Reading a nanobody's footprint on a fungal YCII-related domain, one mutation at a time

The surface covered by this nanobody is a mixed one. Part of it is greasy, with a phenylalanine, a proline and a valine in loops and an alanine on a helix. Around that lie charged helix residues, both acidic and basic, so a binder has to fill the greasy spots without setting like charges against each other. The target is a YCII-related domain-containing protein from Tremellomycetes, a class of fungi. Everything below, structures and outcomes alike, was computed; nothing was measured in an assay.

Target sequence: MPRFMVYAPDYPNVLEARMKVRPRHVERAKPDLAGGVNVYGGAFLPKAGSKAREAKLPEGAVNYAGSFMVYIFPTVDDVWARLKSDVFWTEGIWDKERVIVEELID

Starting nanobody: QVQLQESGGGLVQAGGSLRLSCKASGIIVSKSLTTWYRQAPGKERELVALISSSGSTYTVDSVKGRFTISRDNVQNTVYLEMNNLKPEDTAVYYCNAVDRDTGDPYWGQGTQVTVSS

Here is the predicted structure of the unmutated complex.
Amino acid sequence: MPRFMVYAPDYPNVLEARMKVRPRHVERAKPDLAGGVNVYGGAFLPKAGSKAREAKLPEGAVNYAGSFMVYIFPTVDDVWARLKSDVFWTEGIWDKERVIVEELID
Amino acid sequence: QVQLQESGGGLVQAGGSLRLSCKASGIIVSKSLTTWYRQAPGKERELVALISSSGSTYTVDSVKGRFTISRDNVQNTVYLEMNNLKPEDTAVYYCNAVDRDTGDPYWGQGTQVTVSS
Repeated sequence: MPRFMVYAPDYPNVLEARMKVRPRHVERAKPDLAGGVNVYGGAFLPKAGSKAREAKLPEGAVNYAGSFMVYIFPTVDDVWARLKSDVFWTEGIWDKERVIVEELID
Repeated sequence: QVQLQESGGGLVQAGGSLRLSCKASGIIVSKSLTTWYRQAPGKERELVALISSSGSTYTVDSVKGRFTISRDNVQNTVYLEMNNLKPEDTAVYYCNAVDRDTGDPYWGQGTQVTVSS
């Protein structure tokens, strides 16, 4: 079964919106993690040394720059279908023009 | 209006078989990623099997060799054939379909499967 990496950077200035919808995103991911088709999922930081990385945020805030996932699906089209159905896609968190899907070497 | 209707659940003894159906209207299963999930009482929902729009399939290890997902494009229906059922397979089974082109997701209401020892 092929594995795919997904690099899904956020649009600028979406942190508040991301945090609002994140509980739905996490709950949707759980059954796919349990079933083994979502091998890894997490947020990534802004690049070290960038303005976004150095920005001071209110206490308790987390500065996200996007999501990274590893999926197992039969085809790359299945990965895209899963991504497009995600609340981070439908609610405008992930920058649709910059999402990258690549098949990993076995 | 898109609708997914699960059916075929029920009470069965351990070692028995059931075939679940997910009949779709308003969405074309041959153009969708269709996934069966299940949720046992007090547990998180988990993926069981999927069939891609291409017809390729995946089944989780815990049911591999016992469950088979398949599709009938003429009847616009996805099936889950469950053999050698065990009490731990007891759950509500849900069908999810995602249109390959739009990403629009749809869920059925679920069908109860109960496996008695």

Residues are numbered sequentially along each chain as shown, not by an antibody numbering scheme.

In the starting model, the binder's L33 (CDR1) and L50 (CDR2) sat against the target's F73, with L33 also meeting D78 and L50 meeting P74. Y58 (CDR2) lay on M1 and V37. From CDR3, V98 covered A81 and S85, R100 lay along D77, and P105 rested on S85. The framework helped too: Y37 hydrogen-bonded to the target's R28 and D32, while R45 packed against P31 and W107 against R28. Each candidate below was compared with the parent, meaning the best design so far.

The first candidate carried S56G/Y58K/R100I, two changes in CDR2 and one in CDR3. Its affinity relative to the parent was predicted to rise, so it became the new parent. S56 had packed on the target's P74, and G56 made little contact there. K58 kept Y58's packing on M1 and V37 but lost the side chain's hydrogen bond to the backbone of G35. I100 still packed on D77, as R100 had. Elsewhere, S52 gained a hydrogen bond to D78, and L47 exchanged a backbone hydrogen bond with P31 for packing on D32. The contacts do not clearly explain the gain, and with three mutations together none can be given the credit.

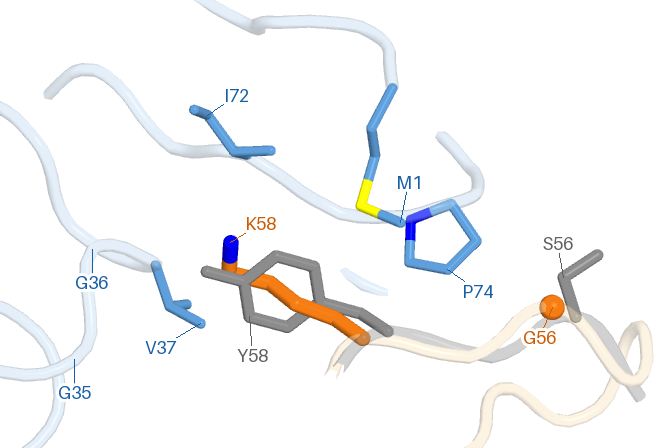
S56G and Y58K near the target's M1, G35, G36, V37, I72 and P74, with old side chains in gray, new ones in orange and target residues in blue. These views use one predicted model apiece and draw its polar contacts as dashes; the discussion ignores those that don't recur across predictions.

The second candidate, S52G, removed the side chain of a CDR2 serine that packed on P74 and hydrogen-bonded to D78. It was predicted to behave as a binder equivalent to the parent, which stayed in place. G52 made only slight contact with either target residue, but the backbone of neighboring S53 picked up a hydrogen bond to D78, and I100 packed on A81. Those new contacts may have made up for the lost ones.

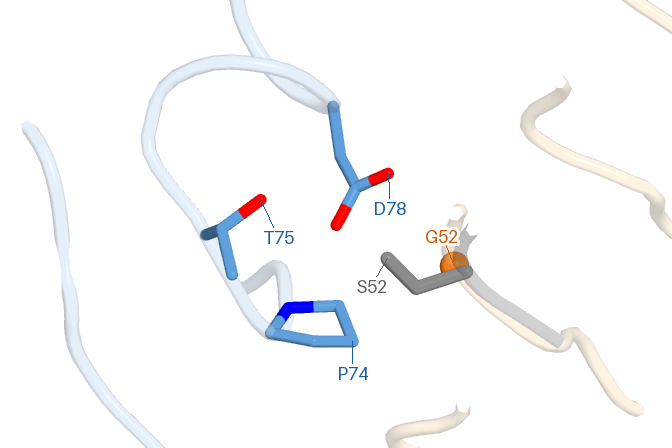
S52G beside the target's P74, T75 and D78.

Next came G56Y/I100R/P105A, which put a large aromatic residue in CDR2, returned arginine to position 100 and trimmed a CDR3 proline. This candidate was predicted to lose affinity by a wide margin, and the parent was kept. In the parent, G56 touched P74 only lightly, I100 packed on D77 and P105 packed on S85. The model could not place the variant reliably on the target, so there are no new contacts to compare, and the loss cannot be pinned on any one of the three.

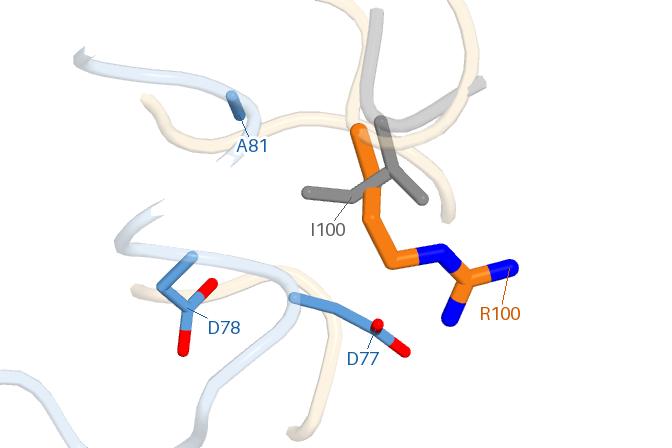
I100R beside the target's D77, D78 and A81.

V98I was a small change in CDR3, adding one carbon to a side chain that packed on A81 and S85. With it in the sequence, computed affinity was higher, and this candidate became the new parent. I98 held both earlier contacts and reached R82 as well, while I100 now packed on A81 in addition to D77. Since this was a single mutation, the predicted gain belongs to it. A likely reason is that the larger hydrophobic side chain covered more of the helix surface around A81.

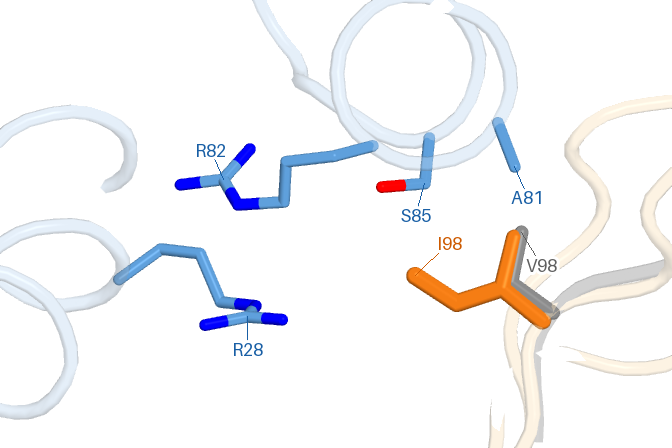
V98I beside the target's R28, A81, R82 and S85.

T57L/T102G/G103L changed one CDR2 residue and two neighbors in CDR3. The predicted effect was strongly unfavorable for binding, and the parent stayed. L57 made the same faint contact with M1 and P74 as T57 had, and G102 still only grazed the helix near K84. The clearer change was at 103, where the glycine's backbone hydrogen bond with S85 disappeared and L103 hardly met that residue. S52 also lost its bond to D78, and I100 its packing on A81. The leucine at 103 may have been too bulky for its place, but the trial does not separate the three mutations.

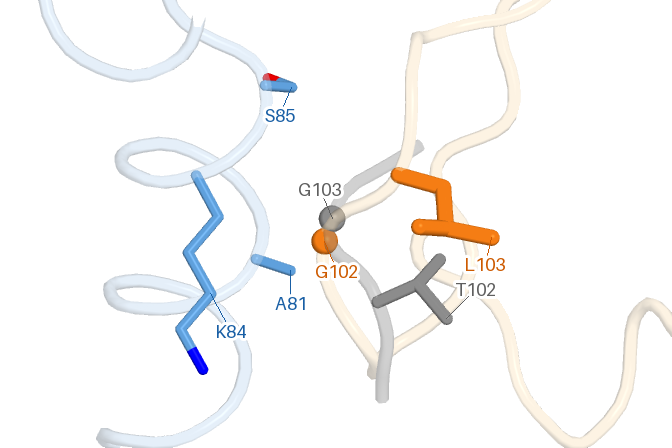
T102G and G103L beside the target's A81, K84 and S85.

S52R/D99S/I100D altered three positions at once, two of them in direct contact with the target: S52 met P74 and D78, and I100 met D77 and A81. Relative to the parent, affinity was predicted to fall sharply, so nothing was carried forward. No trustworthy placement came out of the model. One plausible contributor is I100D, which would swap a hydrophobic side chain for a negative charge close to the target's own D77, though the other two mutations could share the blame.

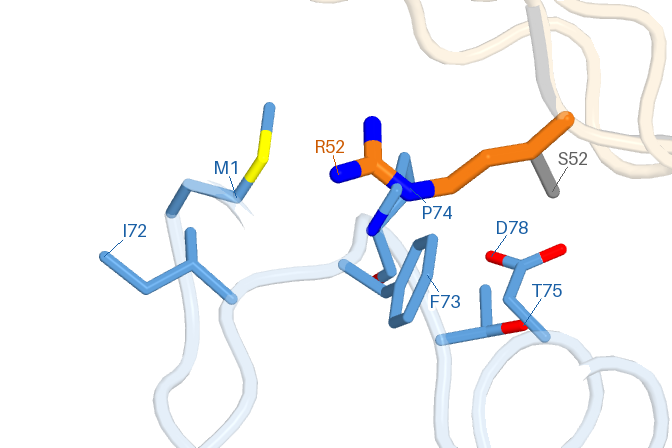
S52R, laid onto the earlier design's pose, near the target's M1, I72, F73, P74, T75 and D78.

L33S, in CDR1, replaced a leucine that packed on F73 and D78. The candidate was predicted to behave as a badly compromised binder, and the parent held. S33 lost the contact with F73 and kept only a light one with D78. The binder's E44 formed a salt bridge with the target's K30, yet that did not rescue the prediction. L47 also lost its packing on D32, and S52 its bond to D78. The simplest inference is that a small polar side chain cannot cover an aromatic ring as leucine does.

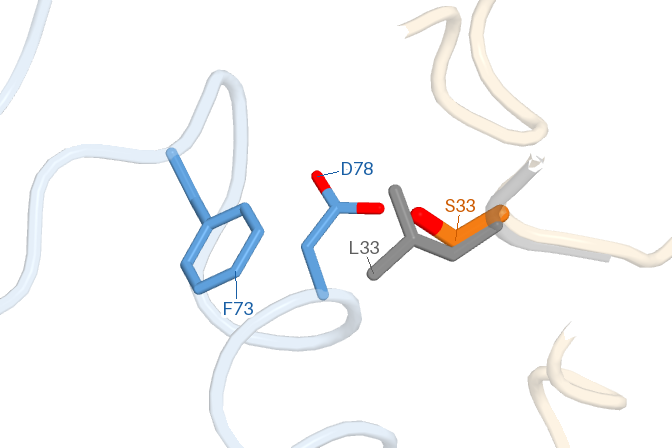
L33S beside the target's F73 and D78.

S52G/T57Q/D99H brought back the glycine at 52 together with changes at two residues on the fringe of the interface. This candidate was predicted to keep the affinity of the parent, which was not replaced. As before, G52 gave up most of the serine's contact and the backbone of S53 bonded to D78. Q57 and H99 touched the target as lightly as T57 and D99 had, against M1 and P74 in one case and A81 in the other. L50 gained packing on V37 while W107 lost its packing on R28. Changes at residues with so little contact may simply have had little to disturb.

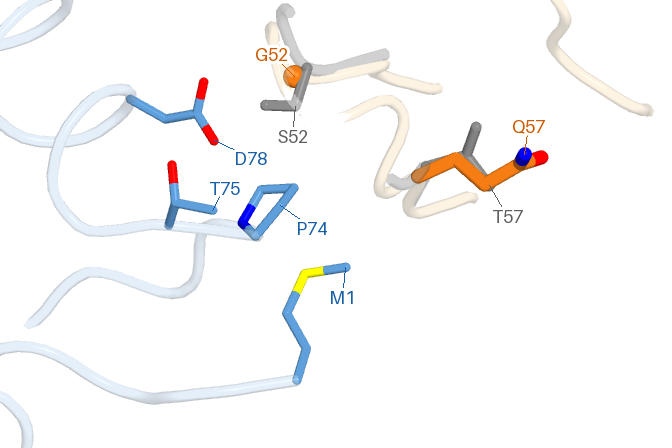
S52G and T57Q near the target's M1, P74, T75 and D78.

P105A tested the CDR3 proline on its own. With alanine there, computed affinity was essentially unchanged, and the parent remained. P105 had packed on S85; A105 made only slight contact, and the backbone hydrogen bond between G103 and S85 was lost too. The prediction tolerated both losses, which suggests that neither contributes much by itself.

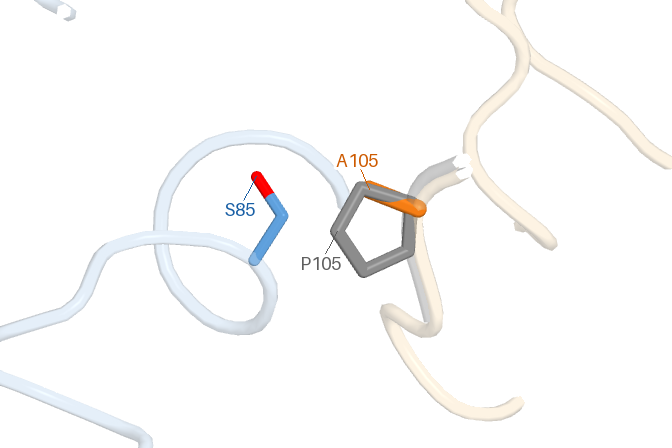
P105A beside the target's S85.

D99E lengthened an acidic CDR3 side chain by one carbon while keeping its charge. The predicted effect was neutral for binding, leaving the parent as it was. Both D99 and E99 only skimmed A81, and I100 lost its packing on that same alanine. With the charge preserved and so little contact at stake, a flat result is unsurprising.

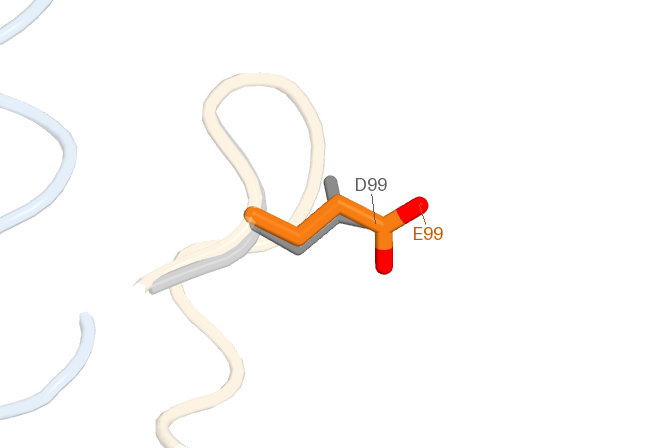
D99E, with no target residue close enough to be drawn.

K58L replaced the CDR2 lysine with a hydrophobic residue. Affinity relative to the parent was predicted to stay level, so K58 was retained. L58 kept the packing on M1 and V37 and added I72, and L47 regained its backbone hydrogen bond with P31. The extra contacts brought no predicted benefit, and the model does not show why. What both side chains share is the ability to lie against M1 and V37.

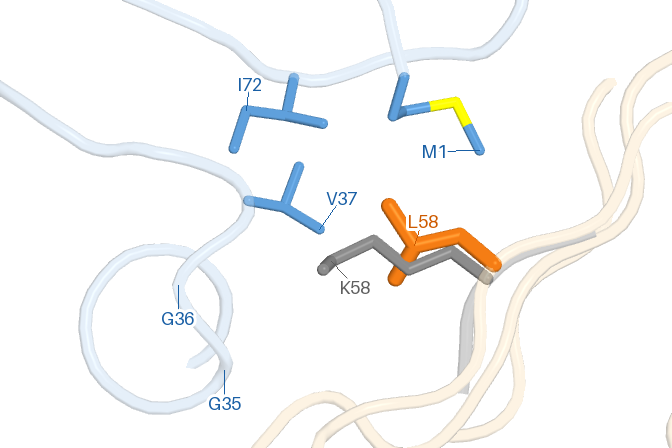
K58L near the target's M1, G35, G36, V37 and I72.

G103Q placed a long polar side chain at the CDR3 glycine. It was predicted to behave as a severely compromised binder, and the parent was kept. Q103 packed on A81 and K84, so it made more side-chain contact than glycine could, but the backbone bond with S85 was gone and I100 no longer packed on A81. P105A had lost that same backbone bond at no predicted cost, so the bond alone is a poor explanation. The added bulk at 103 is a likelier one.

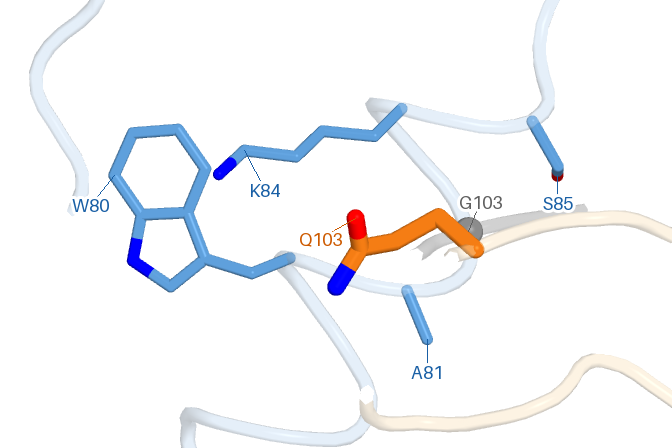
G103Q beside the target's W80, A81, K84 and S85.

S52K put a long, positively charged side chain in place of the CDR2 serine. The candidate was predicted to lose a great deal of affinity and was not carried forward. A lysine near the acidic D78 might look attractive on paper, but the model found no dependable placement for it. Size is a reasonable suspect, since glycine had been tolerated at the same position.

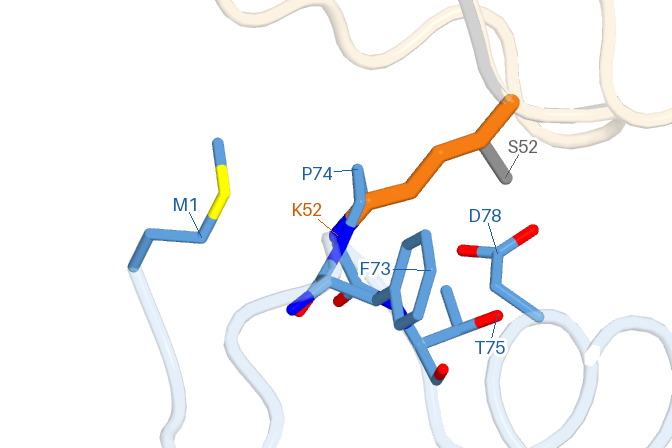
S52K, laid onto the earlier design's pose, near the target's M1, F73, P74, T75 and D78.

G56Y/K58Y/I100R restored the starting residues at 58 and 100 and added a tyrosine at 56. With all three in the sequence, computed affinity was plainly lower, though not by the largest margin seen, and the parent stayed. Y56 packed on P74 and T75, and Y58 recovered its hydrogen bond to the backbone of G35. Against that, R100 kept D77 but lost A81, S52 lost its bond to D78, and L47 lost its packing on D32. Losing hydrophobic cover over A81 may have mattered, but the trial cannot isolate it. Richer contact in CDR2 was, at any rate, not enough.

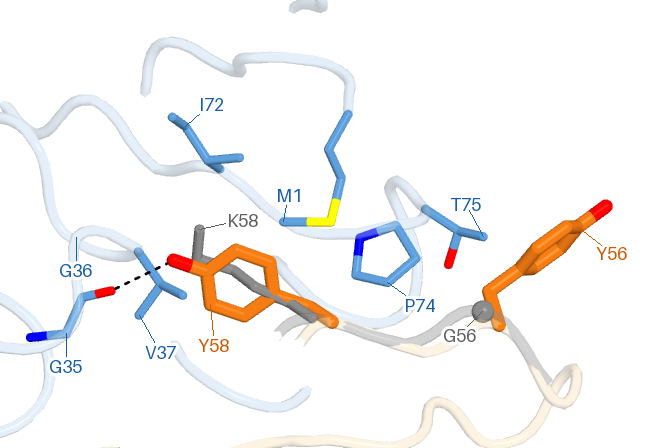
G56Y and K58Y near the target's M1, G35, G36, V37, I72, P74 and T75.

T57V/I98R/T102S combined two light-contact positions with I98, which packed on A81, R82 and S85. The predicted effect was strongly unfavorable for binding, and the parent was unchanged. The model gave no reliable pose. I98R is a credible contributor, because it would trade a hydrophobic side chain for a positive charge near the target's R82, but the three mutations were never separated.

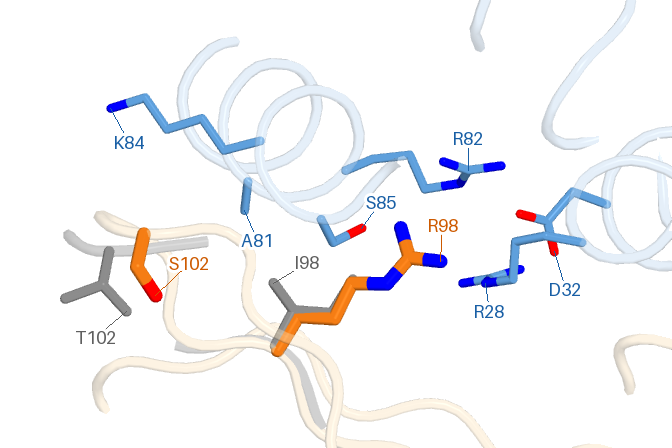
I98R and T102S, laid onto the earlier design's pose, near the target's R28, D32, A81, R82, K84 and S85.

L50Y/N96G/D99P changed a central CDR2 leucine and two CDR3 residues that had only faint contact with the target, N96 near R28 and D99 near A81. Relative to the parent, affinity was predicted to drop steeply, and the parent was retained. Again no pose could be trusted. L50 packed on F73 and P74, so a bulkier, more polar tyrosine may have fitted poorly there, but the proline or the glycine could equally be responsible.

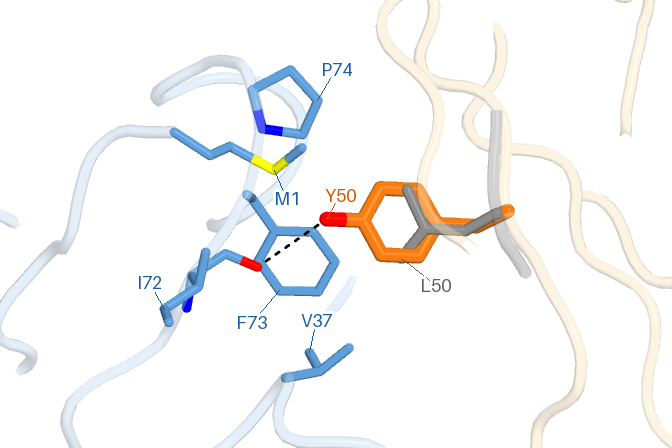
L50Y near the target's M1, V37, I72, F73 and P74.

L33D/L50F/P105N altered both leucines that face F73, along with the proline that rests on S85. This candidate was predicted to behave as a much poorer binder, and it was set aside without a usable pose. L33D would place a negative charge near the target's D78 and remove hydrophobic cover from F73, which fits the heavy loss predicted for L33S. What L50F or P105N added cannot be told.

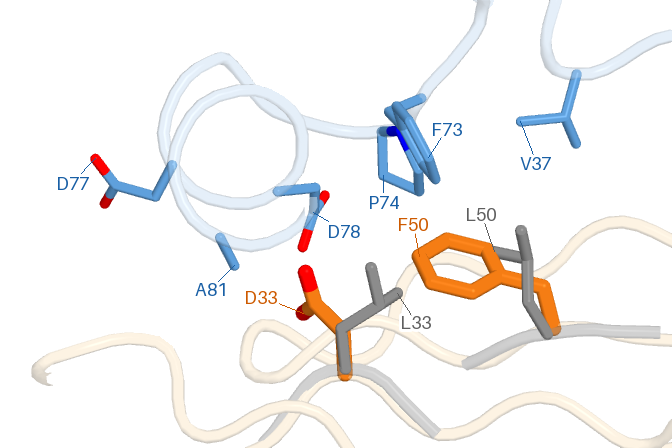
L33D and L50F, laid onto the earlier design's pose, near the target's V37, F73, P74, D77, D78 and A81.

D101E made another charge-preserving extension in CDR3. It was predicted to keep the parent's affinity, so the parent did not change. D101 and E101 each had only a passing contact with K84, and no other contact shifted. Same charge, same slight contact, same predicted result.

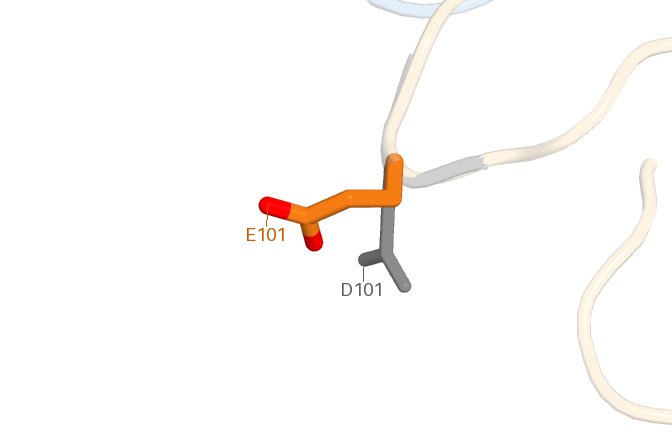
D101E, with no target residue close enough to be drawn.

S52V replaced the CDR2 serine with a branched hydrophobic residue. With valine in the sequence, computed affinity was far lower, and the parent stood. S52 had packed on P74 and bonded to D78, while V52 could not be placed with confidence. Valine, lysine and arginine differ in charge but all are larger than serine, so limited space remains the reading that fits, although arginine was only tried alongside other mutations.

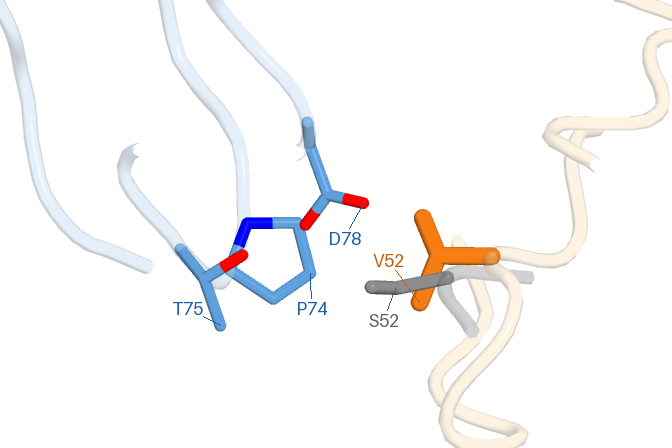
S52V beside the target's P74, T75 and D78.

The best design overall was therefore the starting nanobody with S56G/Y58K/R100I and V98I, predicted to bind far better than the start.

Final design: QVQLQESGGGLVQAGGSLRLSCKASGIIVSKSLTTWYRQAPGKERELVALISSSGGTKTVDSVKGRFTISRDNVQNTVYLEMNNLKPEDTAVYYCNAIDIDTGDPYWGQGTQVTVSS

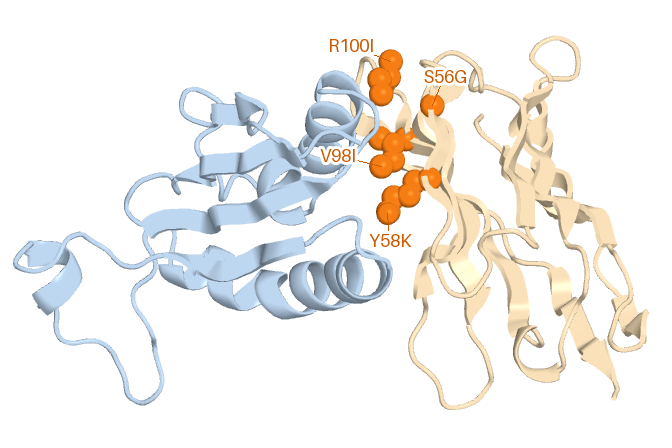
The whole final complex, with the target in pale blue, the binder in pale orange and the side chains that differ from the start shown as orange spheres.

What the predictions favor for this target is a hydrophobic core with small residues at its tight points. Position 33 should be a leucine-like hydrophobic residue covering F73; serine alone was costly there, and aspartate failed in company. Leucine at 50 also looks worth keeping against F73 and P74, though its replacements were only tried in combinations. At 98, isoleucine is the best-supported choice, over A81, R82 and S85, and a positive charge there is a risk. Isoleucine at 100 suits the ground between D77 and A81. Arginine and aspartate both appeared there in losing candidates, but never alone.

Small residues matter at two places. Position 52 accepted serine or glycine and nothing larger among those tried, so its hydrogen bond to D78 seems dispensable. Position 103 favors glycine: glutamine alone was very costly, and leucine failed alongside other changes.

Other positions leave more freedom. Lysine and leucine were equivalent at 58, where the side chain needs to lie over M1 and V37. Alanine could replace proline at 105, and glutamate could replace aspartate at 99 or 101. Glycine at 56 belongs to the best design, but its own share is unknown. The framework contacts from Y37, R45, L47 and W107 were never mutated, so the safest course is to leave them alone. Above all, the predictions warn against bulk at 52 and 103, against losing hydrophobic cover over F73, and against judging a mutation by how many contacts it adds.